A nanobody against a ribosomal-protein-alanine acetyltransferase

The surface this nanobody covers on the ribosomal-protein-alanine acetyltransferase of Candidatus Avacidaminococcus intestinavium is a stretch of β-sheet with exposed tryptophans, bordered by an acidic helix and by loops rich in charged and polar residues. All structures and binding effects described here are computed, not measured in a laboratory.

Target sequence: MGKTAKEGIATRELSASDLKVVQAIGQESFHDSWAVESWLAELNSSITKYIVLEQEGIIKGFAGFWLIAGEAQVTRVAVAKDERGKGLGKMLTEALVAAAWKEGAEAVTLEVRKSNLTAQTVYAKTGFTVSGVRPNYYEDNREDAIIMWLYR

Starting nanobody, numbered sequentially along the chain: DVQLVESGGGLVQPGGSLRLSCAASGRTSSIKLMGWFRQAPGKAREFVVAITWSGGTFDAVSLEGRFTISRDNAKNTVYLQINSLRPEDTAVYYCASRTSNLLLYLVLTGGYDYWGQGTLVTVSS

This is the structural model for those sequences.
Amino acid sequence: MGKTAKEGIATRELSASDLKVVQAIGQESFHDSWAVESWLAELNSSITKYIVLEQEGIIKGFAGFWLIAGEAQVTRVAVAKDERGKGLGKMLTEALVAAAWKEGAEAVTLEVRKSNLTAQTVYAKTGFTVSGVRPNYYEDNREDAIIMWLYR
Amino acid sequence: DVQLVESGGGLVQPGGSLRLSCAASGRTSSIKLMGWFRQAPGKAREFVVAITWSGGTFDAVSLEGRFTISRDNAKNTVYLQINSLRPEDTAVYYCASRTSNLLLYLVLTGGYDYWGQGTLVTVSS
């Protein structure tokens, strides 16, 4: 028997009232956490969509994309550090993909570090496949990016 | 370690059209988005239009759709087509590239990693 959904898990649109928690999760996950101005611009745009994952009313993660020309380009997927390893990353990614389909996307794409095998595995289990490599992509260490796609 | 070179600026008549080019070289595989900005004399630099590596485009609402970006991936070159030129479009036009996360605030306000030298467009009155 595989994993079952945890009681009280839901996803919903990310809103400005969520930003304190979302920024905290972002700071745990990324060195370049987004400032309030960046978040407000993301939330007020017609090309973007952001969601949170809650468990019993407590935000455990967030994700989002830019939707342009029928293609959803994932900007971030993050789970709170103390909630990782519990299947929430896959659930959040699946919810993000569902949101992309609801918004009319025909495909979802993302870039992930070659060294980030955990995230690559989560995306593969969600149905993403590798389509290519962008060499020397990341500014900090010139690491390659693995390009993954999921088609409707 | 990306170099950007704009070309195609010049003197044009009001109502005319012009196509600018921006050739990218160096670590071009790192480019996630390219954009055009402009700076008129005595004014702040402003966002014009951008294109993502997968071909999606978006522009500044205030420019009324007169500015169109396109890309030739084989040549690592983006183009800016400017139509229905007005004297107010007189500016130095800059190409810029961004390699990190898609952040709309930074894309709109000039948070780009590499910039070209600019090319002057003059619209006579």

At the start, the binder's CDR1 runs along the target's Arg134 to Tyr137, and CDR2 lies on the sheet around Gln73 and Trp149. CDR3 reaches the helix bearing Ser38 and Glu42. All three loops touch the target's Trp66.

The W53K mutant, in CDR2, is predicted to bind far less tightly than the starting design. The tryptophan packs against the target's Arg134, Ile147 and Trp149 and hydrogen-bonds to Glu111. Lysine keeps only the Arg134 contact, bringing like charges together, and CDR1 loses its backbone hydrogen bonds to that arginine. Lost ring surface and repulsion probably both contribute.

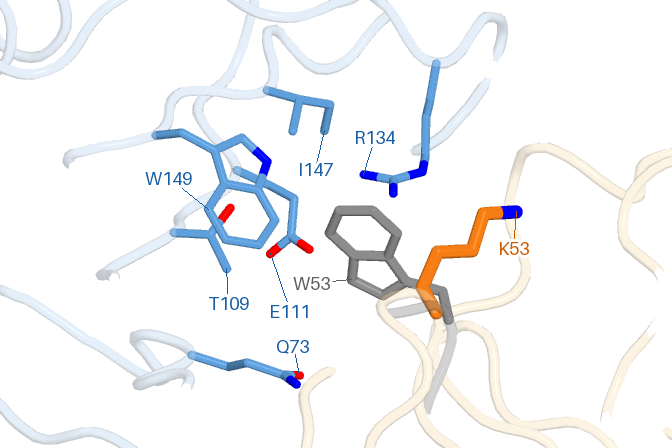
W53K, with the old side chain gray, the new one orange and target residues, including Glu111, Arg134, Ile147 and Trp149, blue. The close-ups each come from a single predicted structure, whose polar contacts are dashed; some don't hold up in repeat predictions, and the text doesn't count them.

Modelled binding after S30Y, L102Y and L104S together is far worse than that of the starting design. Originally, the binder's Ser30 rests on the target's Tyr137 and both CDR3 leucines cover Trp66. The mutant cannot be placed reliably on the target, so the loss cannot be traced to any one mutation.

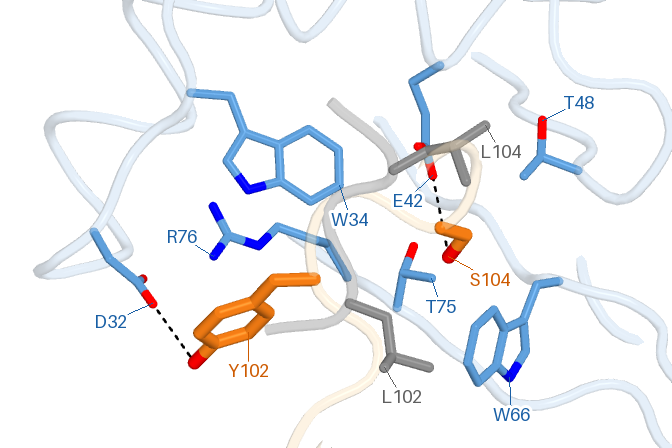
L104S and L102Y near the target's Trp34, Glu42 and Trp66.

Combining F58L, L103Y and Y105E is expected to weaken binding greatly. These mutations alter the binder's packing on the target's Trp66 and Ile68 (Phe58), on Trp34 and the helix (Leu103), and on Glu37, Ser38 and Ala41 (Tyr105). A new glutamate beside an acidic helix could be unfavorable, but without a dependable structure that is conjecture.

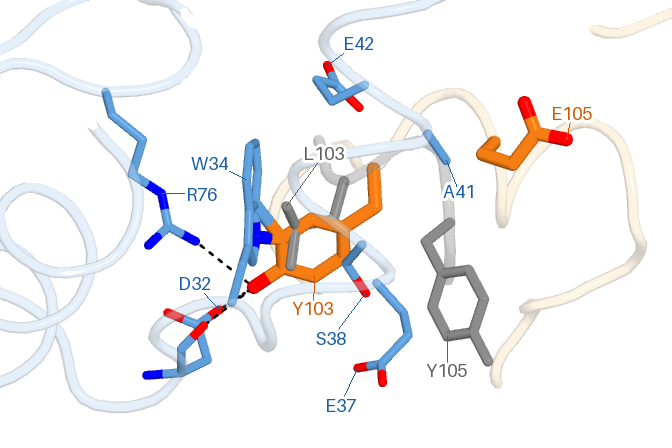
L103Y and Y105E with the target's Trp34, Glu37, Ser38 and Glu42.

The L102I mutant loses predicted affinity. Leucine lies against the target's Trp66 and Gln73, whereas isoleucine contacts Trp34, and small gains elsewhere in CDR3 do not compensate. The two are equally hydrophobic, so the earlier branching of isoleucine is the likelier problem.

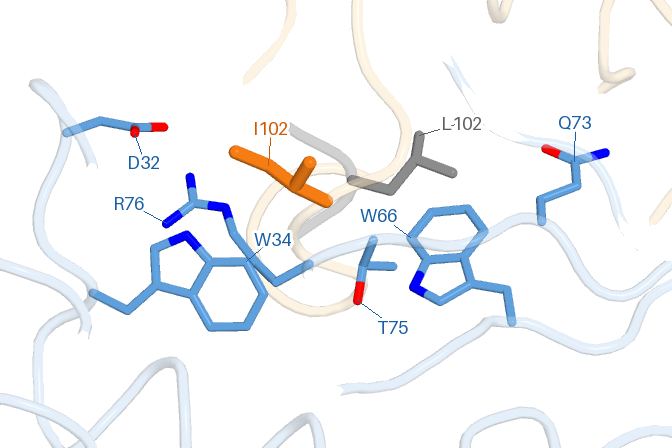
L102I among the target's Trp34, Trp66 and Gln73.

With S29E, L103K and Y114R, the modelled interface becomes much weaker. Charges replace the binder's Ser29, which hydrogen-bonds to the target's Arg134 and Pro135, Leu103 on the helix, and Tyr114, which only grazes Glu139. No convincing complex emerges, and the three effects cannot be separated.

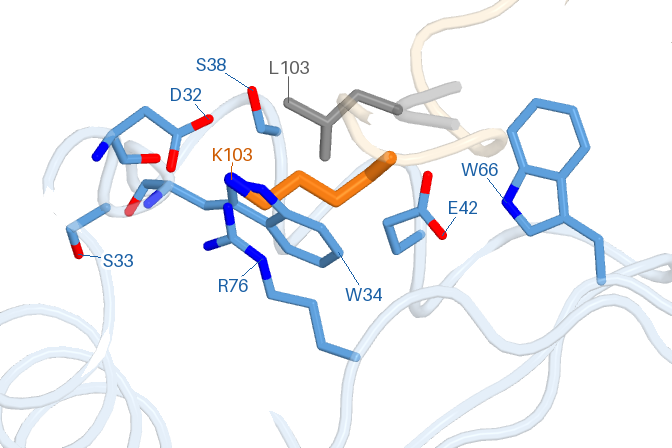
L103K, laid onto the earlier design's pose, near the target's Asp32, Trp34 and Glu42.

The mutant with F58L alone is predicted to bind more tightly than the starting design, and becomes the best design so far. The phenylalanine packs on the target's Trp66 and Ile68, while the leucine in this model just brushes Ile47. The contacts do not explain the gain, but the result suggests that the earlier triple mutant containing F58L suffered from its CDR3 mutations.

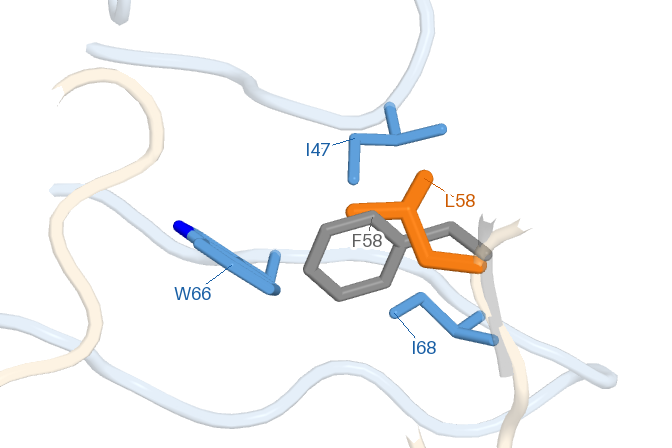
F58L beside the target's Ile47, Trp66 and Ile68.

Computed binding after T57S is on par with that of the best design so far, and the mutation is not kept. Either side chain makes only glancing contact with the target's Ile68, so the methyl group seems to do little.

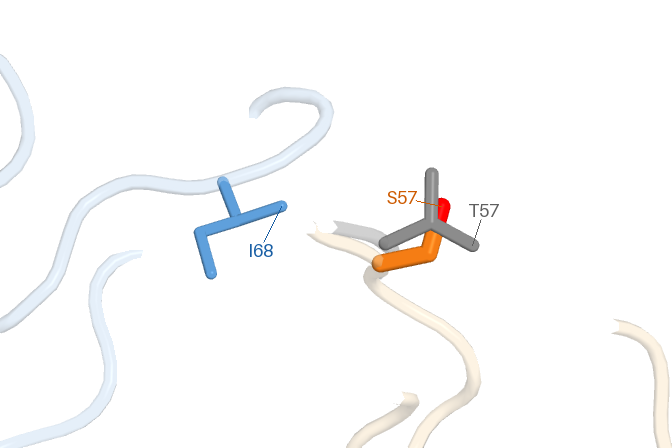
T57S next to the target's Ile68.

S54P is expected to improve binding, and is carried forward with F58L. The serine hydrogen-bonds to the target's Glu71 and Gln73; proline gives up both bonds and packs against Gln73 and Trp149. Exposed hydrogen bonds often earn little because water competes for them, and a ring that covers the tryptophan and stiffens CDR2 may be worth more.

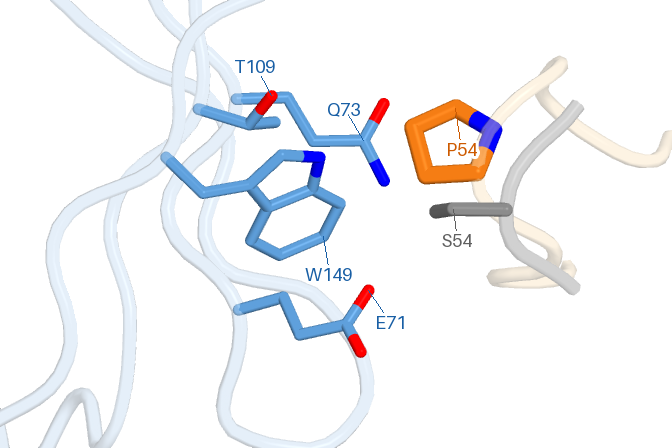
S54P with the target's Glu71, Gln73 and Trp149.

The L104Y mutant loses predicted affinity relative to the best design so far. Tyrosine retains the leucine's backbone hydrogen bond to the target's Glu42 and its contact with Trp66, and adds Ser45 and Ile47. The extra contacts give no account of the loss, though the larger ring may fit less comfortably between helix and sheet.

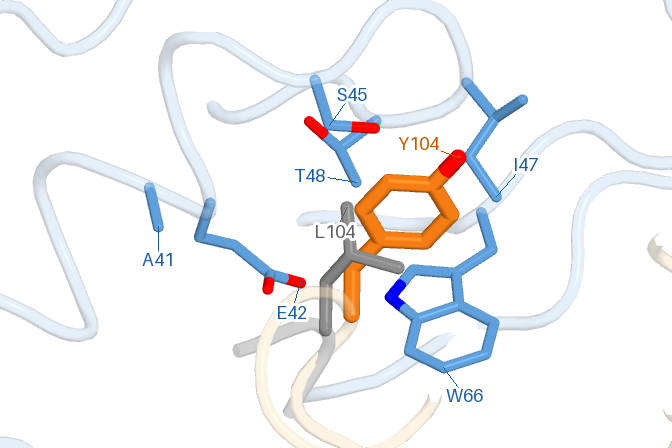
L104Y among the target's Glu42, Ser45, Ile47 and Trp66.

Under V107G, the computed interface becomes much weaker. The valine packs on the target's Trp66, whereas glycine only skims Trp34, Glu42 and Trp66, and the nanobody adopts a different pose. The mutation probably both removes hydrophobic cover and loosens CDR3.

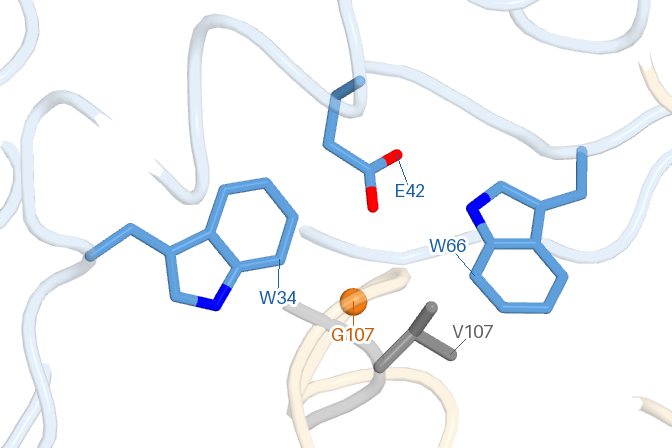
V107G, with the old binder laid onto the new pose, near the target's Trp34, Glu42 and Trp66.

The S29V mutant is predicted to bind far less tightly than the best design so far. Valine preserves the main-chain hydrogen bond to the target's Arg134 but has no hydroxyl to offer the backbone of Pro135. The binder's Arg27, Ser30 and Thr99 also lose contacts with Asn136, Tyr137 and Glu139, respectively, suggesting that the serine helps seat the binder along this target loop.

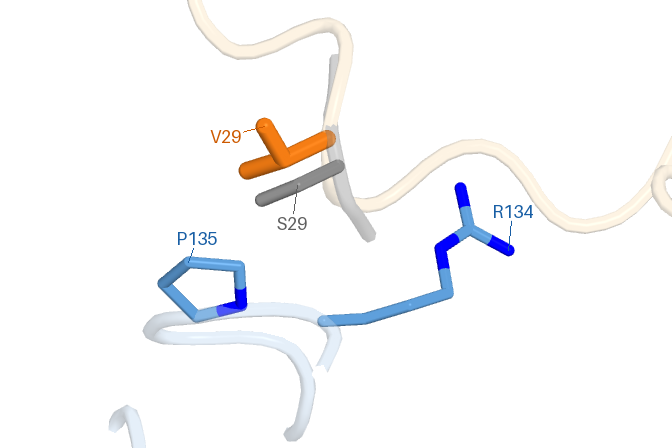
S29V beside the target's Arg134 and Pro135.

Modelled binding after L33A is worse than that of the best design so far. This CDR1 leucine reaches the target's Trp66, while alanine makes no consistent contact, and the binder's Thr52 stops packing on Gln73. The shorter side chain presumably leaves a gap beside the tryptophan.

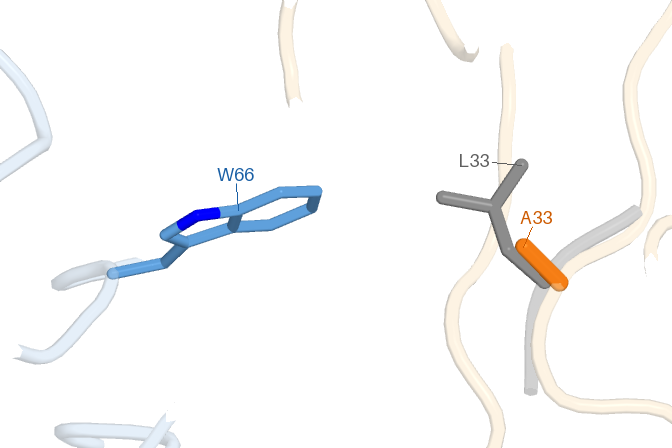
L33A near the target's Trp66.

Together, P54Q, L58H and N101T are expected to weaken binding severely. In the model of the best design so far, the binder's Pro54 packs on the target's Gln73 and Trp149, Leu58 now rests on Trp66 and Ile68, and Asn101 hydrogen-bonds to Asp32. Making two hydrophobic contacts polar is a plausible cause, but the mutant's placement is too uncertain to tell.

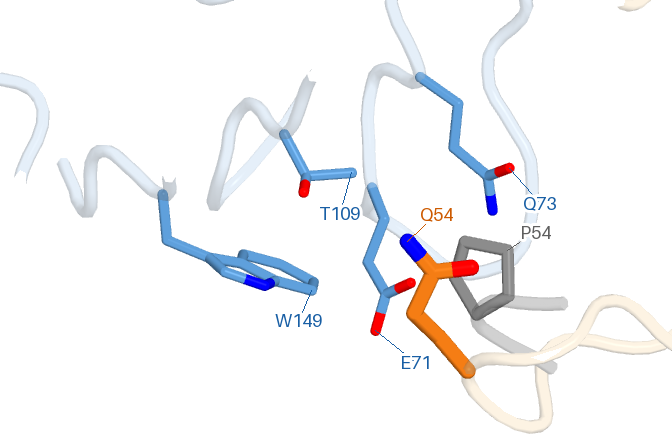
P54Q with the target's Glu71, Gln73 and Trp149.

The mutant combining L102D, L103R and Y105Q gains predicted affinity, and all three mutations are kept. The binder's Arg103 packs on the target's Trp34 and Ser38, as leucine did, and adds a salt bridge to Asp32. Gln105 trades the tyrosine's packing on Glu37 and Ser38 for a hydrogen bond to Ser38 and contact with Ala41. Asp102 leaves Trp66 for Trp34 and Thr75, and sits close to the like-charged Asp32, a cost the neighboring arginine may offset.

Nearby, the binder's Asn101 gains a hydrogen bond to the target's Gln73. A more polar CDR3 seems to suit this edge of the site, but the credit belongs to the set. Positive charge at 103 is no guarantee, since the earlier combination containing lysine fared badly.

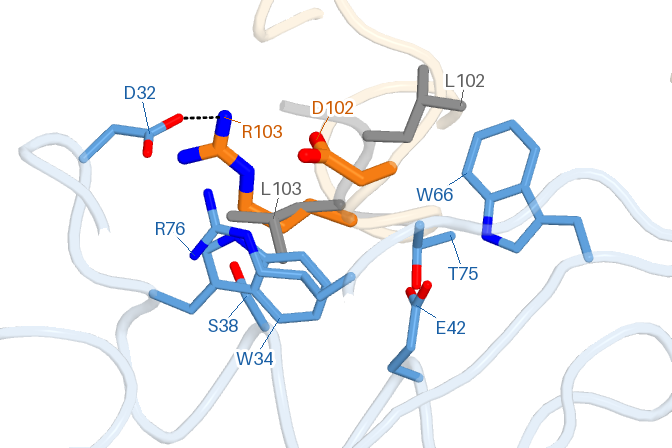
L103R and L102D among the target's Asp32, Trp34, Ser38 and Thr75.

With T52S, the modelled interface becomes much weaker than in the best design so far. Serine keeps the hydrogen bond to the target's Gln73 but loses the threonine's packing on Trp66 and Gln73. The same methyl group that is dispensable at binder position 57 appears to fill important space here.

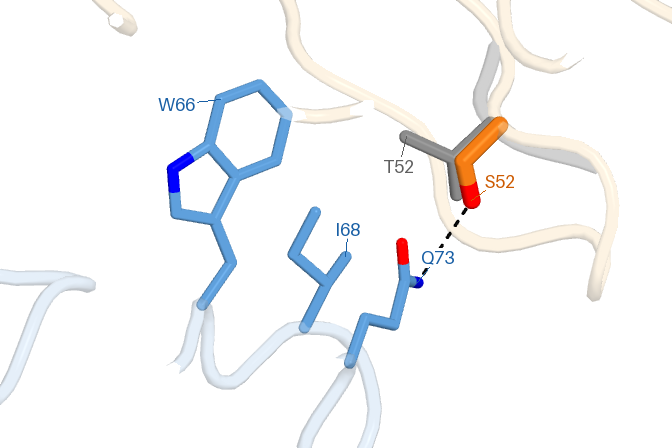
T52S with the target's Trp66, Ile68 and Gln73.

The best design overall carries S54P, F58L, L102D, L103R and Y105Q. It is predicted to bind far better than the start, with a confidently modelled interface.

Final sequence: DVQLVESGGGLVQPGGSLRLSCAASGRTSSIKLMGWFRQAPGKAREFVVAITWPGGTLDAVSLEGRFTISRDNAKNTVYLQINSLRPEDTAVYYCASRTSNDRLQLVLTGGYDYWGQGTLVTVSS

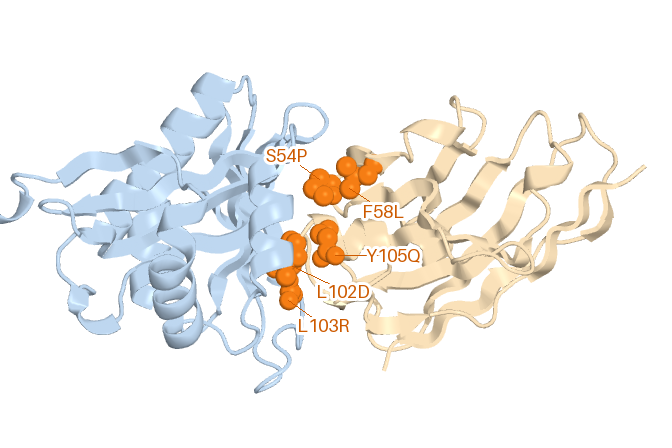
The whole final complex, with the target pale blue, the binder pale orange and side chains that differ from the start as orange spheres.

The predictions favor a binder that closely covers the target's Trp66, using Leu33, Thr52, Leu104 and Val107. On the sheet, they favor a large aromatic at binder position 53 against Arg134, Ile147 and Trp149, proline at 54, and leucine over phenylalanine at 58. Along the target's Arg134 loop, they favor a small hydrogen-bond donor at binder position 29. Toward the target's Asp32 and the helix, the preferred arrangement is Asp102, Arg103 and Gln105 taken together.

They argue against trimming binder positions 33, 52 or 107, placing lysine at 53 beside the target's Arg134, and introducing valine at 29, isoleucine at 102 or tyrosine at 104. In these models, close fit at the hydrophobic center and suitable polar partners at the rim appear to matter more than the sheer number of contacts.